# Substitutions in a minibinder against a Bacteroidota AbiEii/AbiGii toxin family protein

The target, a nucleotidyl transferase of the AbiEii/AbiGii toxin family: MDRITKLQLAFCSFLIPDDNSGINELLGTKLRALYQRSKGRDLFDLDYARRNMRVNVDEIIHCFTKYIEFATGKRAPTQKEFLLNIEGKATDSNFIGDMEGLLRPEIKFDVAAAFDWLKADVIQKM

The starting binder, 73 residues long: QSIEEEAEKAIKELKELIMNYGTKEAKKRIMEIADDDPVLAIFLLKMLIMENPDNKKVVKTGNRIIKILRKEQ

Predicted structure:
Amino acid sequence: MDRITKLQLAFCSFLIPDDNSGINELLGTKLRALYQRSKGRDLFDLDYARRNMRVNVDEIIHCFTKYIEFATGKRAPTQKEFLLNIEGKATDSNFIGDMEGLLRPEIKFDVAAAFDWLKADVIQKM
Amino acid sequence: QSIEEEAEKAIKELKELIMNYGTKEAKKRIMEIADDDPVLAIFLLKMLIMENPDNKKVVKTGNRIIKILRKEQ
């Protein structure tokens, strides 16, 4: 587990201390990070988890909402705001470069499929 | 290294940055530690302040950086 994920988990435990730091809570803060920063690894982690684990999208969105409100003091973004945000990231060199820096030649990551899933299964339910 | 040990290590790093740099440079370096995650930066700064309530520079500069980060969101 990398340093940033450990710090993200420390944050989740701080904010929601009911001691069930499960996959949906982790993915809620990764969905939040995807929105608030320009790091393609957040999309990669979300896509990897939905493909390899049982996830509850409603819980992911619930956690995302709480974490965003903590950071900003503002309401979570609307569906349209999130779509505009990620559309801008799809062409952002920092976002793309972060993903390329993580991937080894043997690791396959279908960015288009990941974005399609995010839009159809997560953002649509916001 | 446990989740708690990593958080404490990061908090110590933030303290060093605040003690050695001005607000703008400390914020920049803190964001590098947080891998550009503003929520992570705010969380670590709040923990740092809670652990160092009598350190005037930590409290003052830490709160100033938090305020800047929240305005940027």

The site was mostly helical. The target offered a hydrophobic patch made of Ile4, Leu7, Ala10, Phe11, Phe14, Phe70 and Ala71, along with the basic residues Arg3, Lys6, Arg32, Arg37, Lys39 and Arg41. The binder laid helix 3 across the patch, while helix 1 and a loop of aspartates faced the positive charges.

All structures and outcomes here came from a prediction model, and none was measured in a lab. Each step was made on the incumbent, the best design up to that point, and compared with it.

## Step 1: E6D and F43R

Binder Glu6 had formed a salt bridge with target Arg3 and leaned on target Lys6, while binder Phe43 sat against target Ala10, Phe11 and Phe14. With aspartate and arginine in their places, the predicted effect was strongly negative.

The model could no longer place the binder with confidence. Putting a charge into an aromatic cluster was the likelier culprit, although the shorter acid may also have struggled to reach its partner.

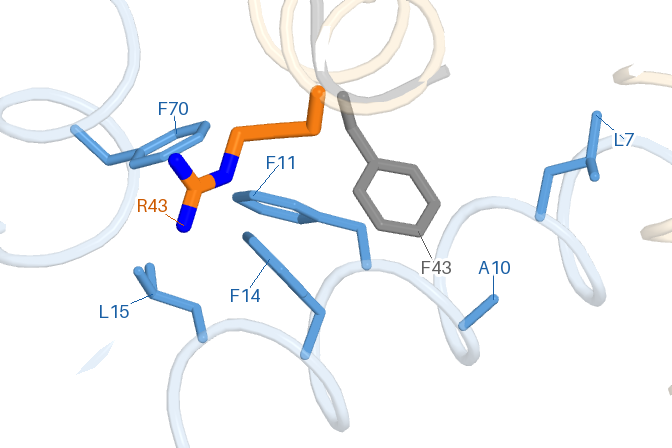
F43R laid onto the earlier pose near target Ala10, Phe11 and Phe14, with the old side chain gray, the new one orange and target residues blue. Dashes in these pictures mark polar contacts in a single prediction; only those that persist from model to model count as bonds in the text.

## Step 2: K9E

Lys9, in binder helix 1, only grazed target Arg3. Reversing its charge was predicted to be neutral, and the starting design remained the incumbent.

Glu9 was just as distant, though binder Glu6 picked up a salt bridge with target Lys6. A complementary charge apparently counted for little so far out on the rim.

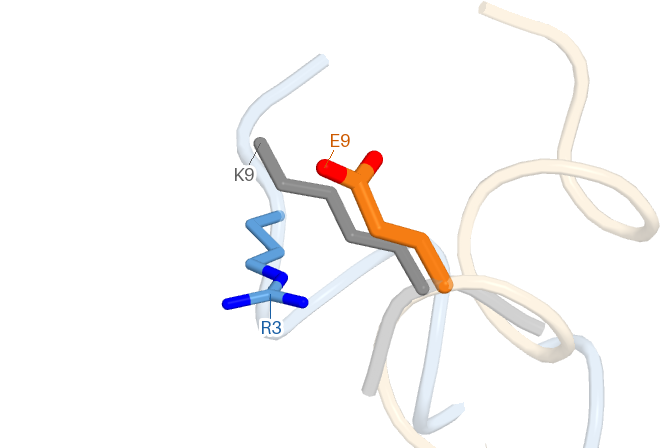
K9E beside target Arg3.

## Step 3: L40F

Binder Leu40, in helix 3, rested against target Ile4, Leu7 and Gln8. Phenylalanine here was predicted to impair binding severely.

No reliable pose emerged. Both side chains are hydrophobic, so the trouble was probably shape: a broad, rigid ring may not fit the space that held a branched leucine.

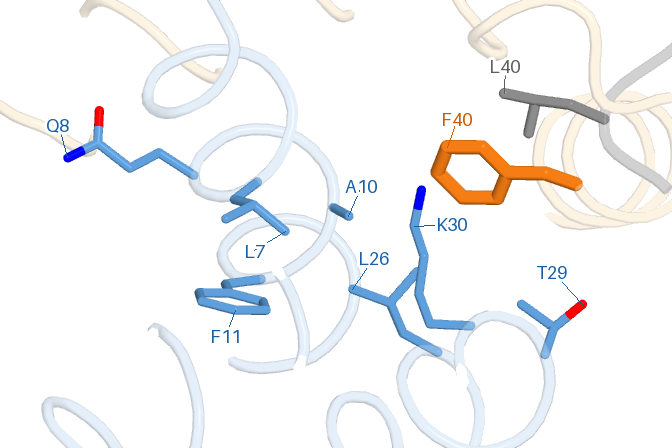
L40F with target Leu7, Gln8, Ala10 and Phe11 among the surrounding residues.

## Step 4: A7L

Binder Ala7, in helix 1, lay just at the edge of contact with target Leu7 and Ala10. Lengthening it to leucine left the score essentially level, and the substitution was not kept.

The new side chain did reach target Leu7, and binder Asp37 gained a hydrogen bond to target Gln8. There seemed to be room for a larger residue, without much reward for filling it.

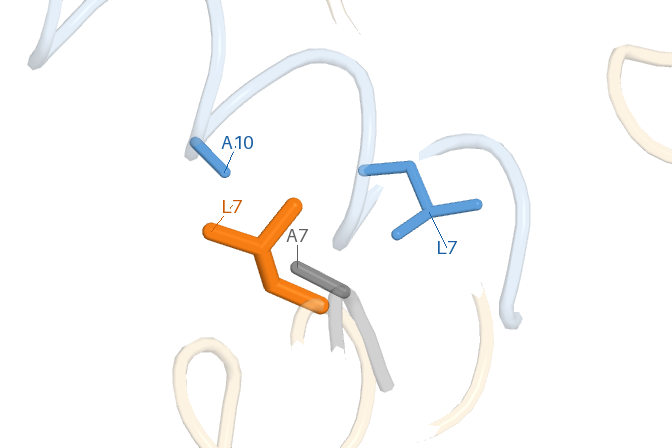
A7L facing target Leu7 and Ala10.

## Step 5: Q73T

The binder's C-terminal Gln73 hydrogen-bonded to target Gln36 and touched target Thr72. Swapping in threonine had no appreciable predicted effect, so the incumbent stood.

The shorter side chain all but lost both contacts. Chain ends tend to be mobile and solvated, which may be why that hydrogen bond was dispensable.

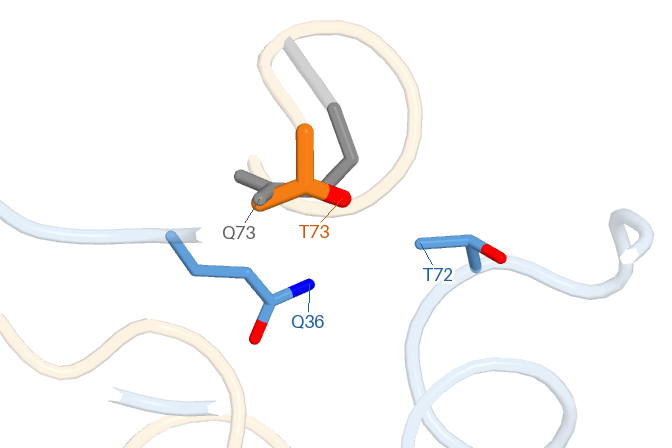
Q73T near target Gln36 and Thr72.

## Step 6: L44Y and R70K

Binder Leu44, in helix 3, contacted target Leu7, and binder Arg70, in helix 4, hydrogen-bonded to the backbone of target Phe70. With tyrosine and lysine installed, the modelled interface deteriorated.

The binder adopted a different pose, in which Tyr44 met target Phe11 and Lys70 had no stable partner. The extra bulk, the loss of arginine's hydrogen-bonding reach, or both could have been responsible.

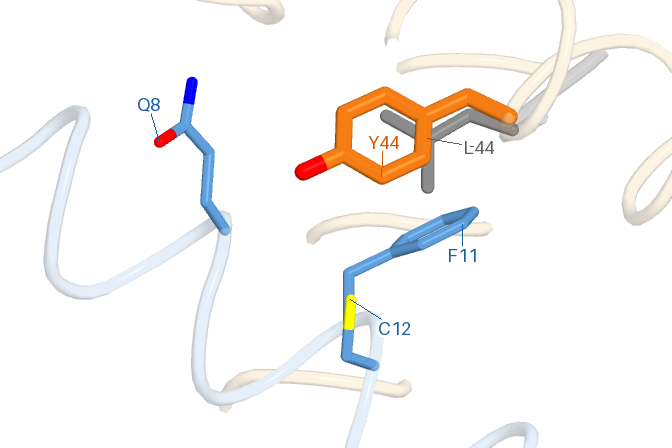
L44Y near target Gln8, Phe11 and Cys12, with the old binder laid onto the new pose.

## Step 7: D36Q and K46I

Binder Asp36, in the loop before helix 3, was salt-bridged to target Lys39, and binder Lys46 lay against target Phe70. The variant with glutamine and isoleucine was far inferior by the score.

Its docking was too uncertain for contacts to be read. Glutamine cannot form a salt bridge, and β-branched isoleucine may not drape over a ring as lysine's flexible chain does. The pair left open which mattered more.

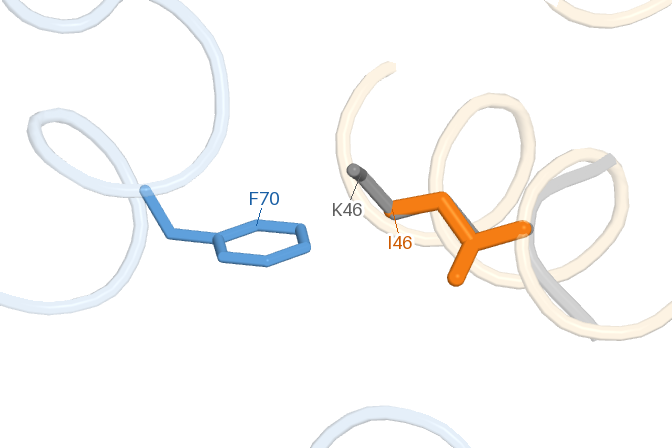
K46I laid onto the earlier pose beside target Phe70.

## Step 8: M47K

Met47, in binder helix 3, covered target Phe14. A lysine at this position was predicted to be highly deleterious.

The model found no convincing arrangement of the complex. Lysine is about as long and flexible as methionine, so the likely cost was taking its charged tip out of water against a hydrophobic surface.

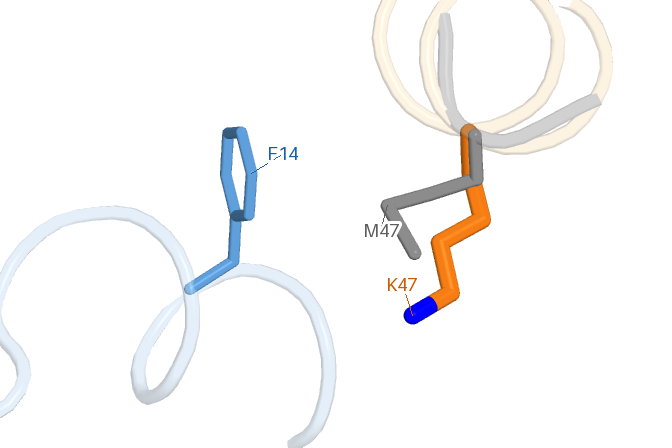
M47K laid onto the earlier pose next to target Phe14.

## Step 9: P38K and M47Q

Binder Pro38, at the start of helix 3, touched target Gln36, and binder Met47 touched target Phe14. Changing them to lysine and glutamine was predicted to impair binding.

In the altered pose, Gln47 still reached target Phe14, but Lys38 made no lasting contact. An amide is plausibly a poorer partner for the ring than methionine. Losing proline, which suits a helix's first turn, and adding positive charge near a basic surface could also have hurt.

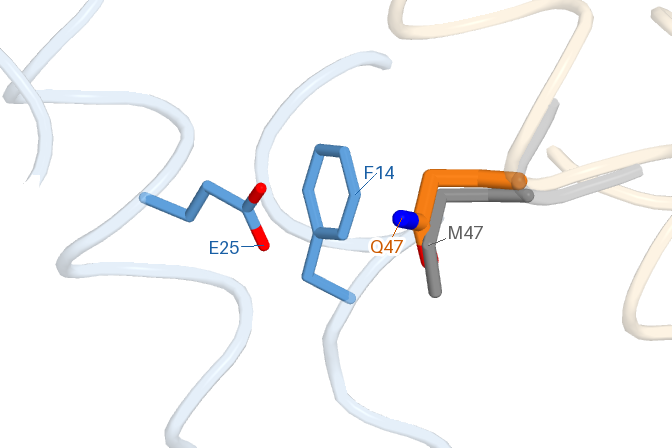
M47Q near target Phe14 and Glu25, with the old binder laid onto the new pose.

## Step 10: M47F and R70K

Here binder Met47, the partner of target Phe14, became phenylalanine, and binder Arg70, bonded to the target Phe70 backbone, became lysine. The predicted effect was negative, leaving the starting design in place.

Phe47 kept the contact with target Phe14, but binder Leu44 came away from target Leu7, and Lys70 only brushed target Phe70 and Ala71. The stiff ring may have propped helix 3 up, though the missing hydrogen bond offered an equally good explanation.

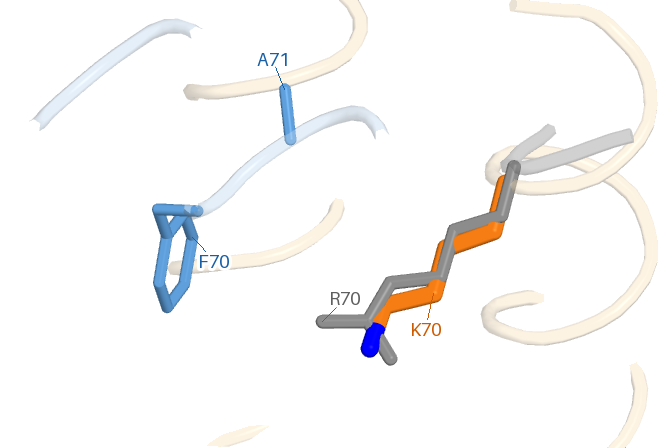
R70K beside target Phe70 and Ala71.

## Step 11: A34V

Binder Ala34, at the end of helix 2, made only glancing contact with target Ile4 and Arg37. With valine, the modelled interface improved greatly, and this variant became the incumbent.

Val34 itself touched the target no more than alanine had. The gains lay elsewhere: binder Asp37 hydrogen-bonded to target Gln8, and binder Val39 and Ile42 met target Phe70. Valine may have settled the neighbouring loop and helix 3, but its own contacts did not explain the result.

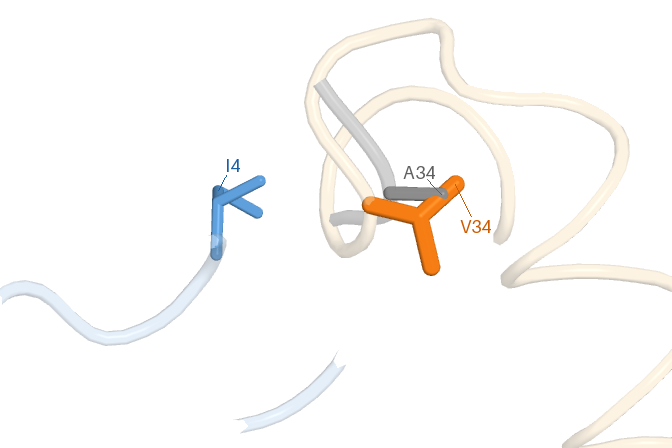
A34V near target Ile4.

## Step 12: K9E and K12R

In helix 1 of the A34V incumbent, Lys9 skimmed target Arg3 and Lys12 had no consistent partner. Glutamate and arginine at these positions were together predicted to be neutral, and neither was retained.

The contacts were unchanged, as might be expected of side chains facing mostly solvent.

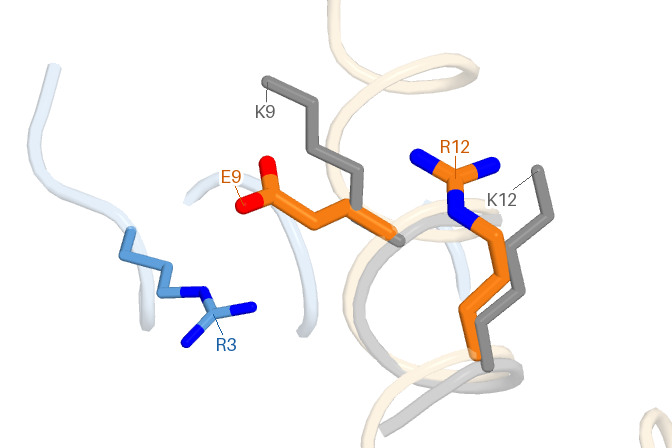
K9E and K12R, with target Arg3.

## Step 13: R70Y

Binder Arg70 still donated its hydrogen bond to the backbone of target Phe70. Replacing it with tyrosine had a large negative predicted effect.

The pose shifted, with Tyr70 against target Glu25, Leu26 and Tyr67. Binder Asp35 and Asp36 lost their salt bridges to target Arg37 and Lys39, respectively, and binder Ile3 left target Lys6. New bridges formed to target Arg41 and Lys30, but binder Asp37 ended up near the like-charged target Asp45. Arginine probably helped hold the binder in register, a reading consistent with both R70K variants also losing the backbone bond.

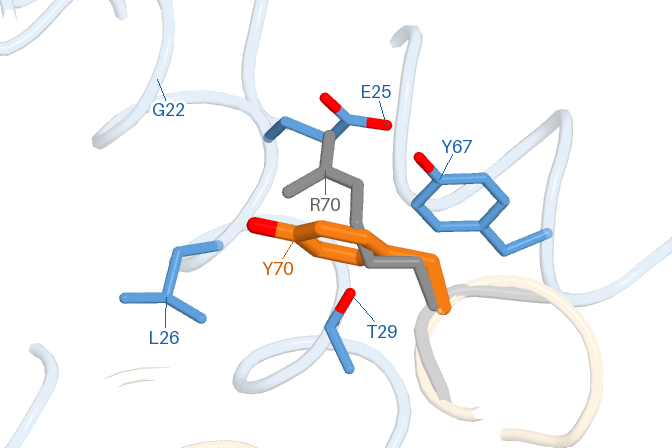
R70Y near target Glu25, Leu26 and Tyr67, with the old binder laid onto the new pose.

## Step 14: K9E

Binder Lys9, in marginal contact with target Arg3, was changed to glutamate alone on the A34V background. By the score, the variant was about equal to the incumbent, which stayed.

Glu9 remained peripheral, and binder Asp36 gained some contact with target Lys39. Position 9 again appeared indifferent to charge.

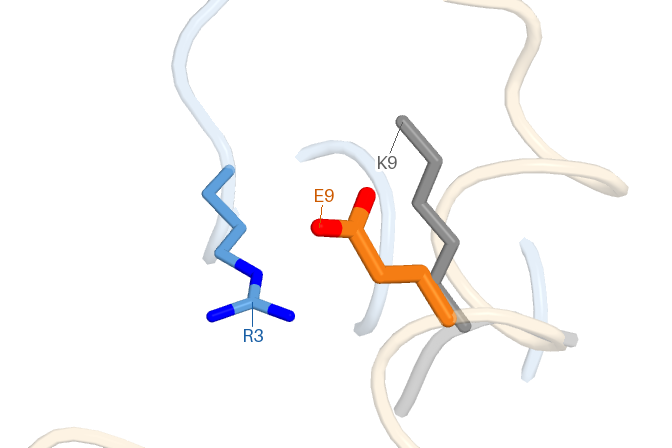
K9E alongside target Arg3.

## Step 15: D35Q

Asp35, in the binder's loop, touched target Ile4, made a backbone hydrogen bond with target Arg37, and formed salt bridges with target Arg37 and Lys39. Glutamine was predicted to be deleterious.

Gln35 preserved the Ile4 contact and the backbone bond, and binder Leu40 gained contact with target Ile4, but the salt bridges were gone. This pointed to the negative charge as the useful feature amid the target's basic residues.

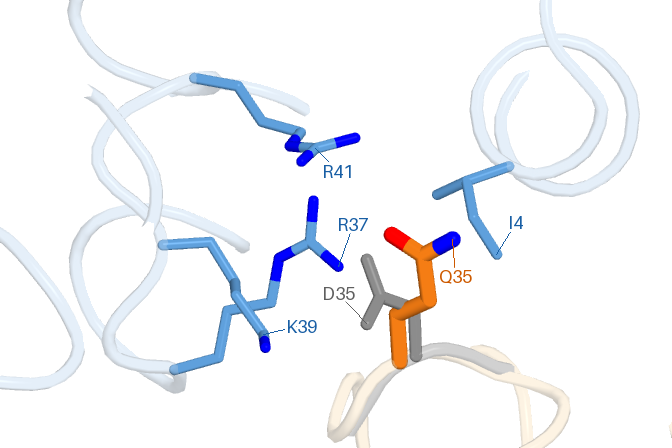
D35Q among target Ile4, Arg37, Lys39 and Arg41.

## Step 16: A7L and V39A

Binder Ala7 hardly reached target Leu7 and Ala10, whereas binder Val39, in helix 3, was surrounded by target Phe11, Arg32, Phe70 and Ala71. The variant with leucine at 7 and alanine at 39 was superior by the score and took over as incumbent.

Binder Leu7 now rested on target Ala10, and Ala39 kept only target Phe11 and Arg32. Binder Leu40 gained target Phe11, and binder Arg70 gained target Thr72. A smaller residue may have let helix 3 sit closer. A7L had been neutral earlier, but on another background, so neither substitution could take sole credit.

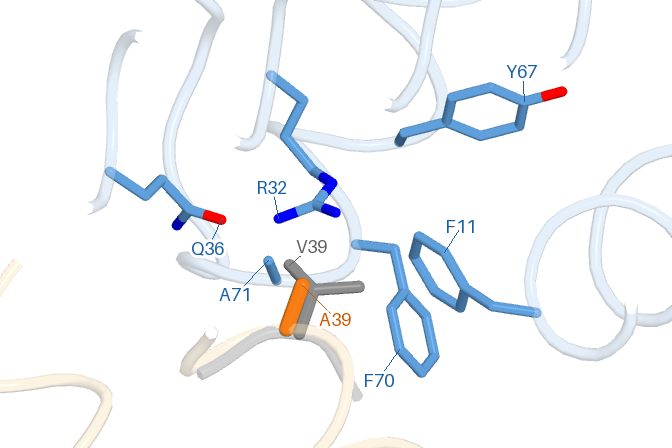
V39A surrounded by target Phe11, Arg32, Phe70 and Ala71.

## Step 17: Q1M and A39E

Binder Gln1 made a backbone hydrogen bond with target Lys6, and binder Ala39 sat against target Phe11 and Arg32. With methionine and glutamate, the modelled interface deteriorated sharply, and the incumbent was kept.

Met1 retained the backbone bond. Glu39 looked well connected, with a salt bridge to target Arg32, a hydrogen bond to the target Ala71 backbone and contacts with target Phe11 and Gln36. However, binder Leu40 lost target Phe11, and binder Arg70 lost both its bond to target Phe70 and its contact with target Thr72. A long, partly buried acid probably cost more than its new contacts repaid, although Q1M was not tested separately.

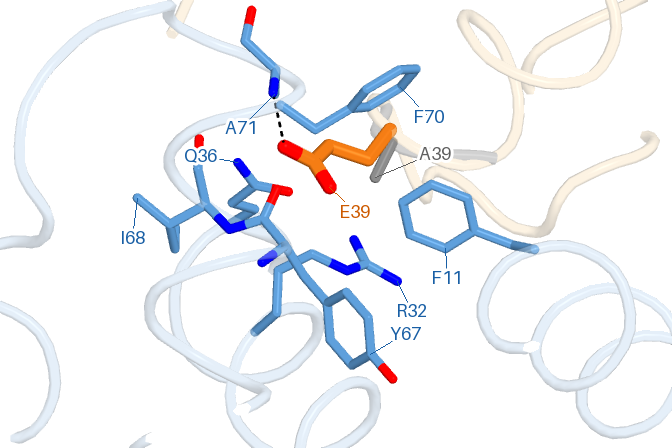
A39E amid target Phe11, Arg32, Gln36 and Ala71.

## The resulting design

The best design came from step 16 and carried A7L, A34V and V39A. It was far superior to the start by the score, and its interface was confidently predicted.

Its sequence: QSIEEELEKAIKELKELIMNYGTKEAKKRIMEIVDDDPALAIFLLKMLIMENPDNKKVVKTGNRIIKILRKEQ

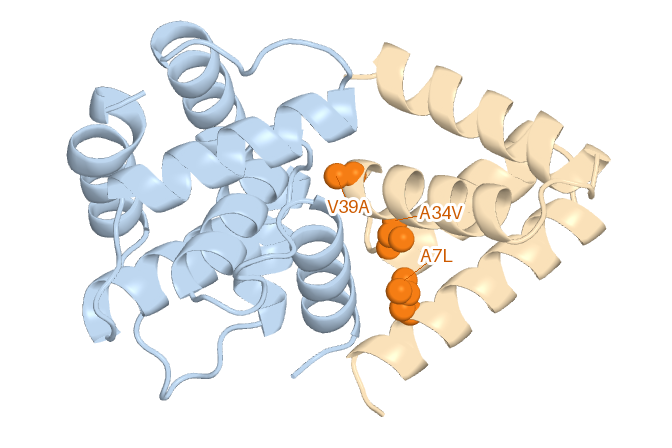
The whole final complex, with the target pale blue, the binder pale orange and the side chains that differ from the start as orange spheres.

## What this target wants from a binder

The predictions favored a closely fitted hydrophobic face on binder helix 3, with Leu40, Phe43, Leu44 and Met47 covering target Leu7, Ala10, Phe11 and Phe14. A ring at binder position 40 and a lysine at 47 were each strongly disfavored. Binder position 39 seemed best kept small and nonpolar, with alanine doing well in combination with leucine at 7. Valine at binder position 34 gave the clearest single gain, apparently indirectly.

Around that core, the predictions favored acids facing the target's basic residues, most clearly binder Asp35 against target Arg37 and Lys39. Binder Glu6, Glu13, Asp36 and Asp37 also formed salt bridges, though none was tested alone. Arginine was preferred at binder position 70, where it reached the backbone of target Phe70 and Ala71. Binder positions 9, 12 and 73 tolerated the changes tried.

The things to avoid, by these predictions, were extra bulk or buried charge on the contact face of helix 3, neutralizing the acidic loop, and giving up the arginine's backbone hydrogen bonds.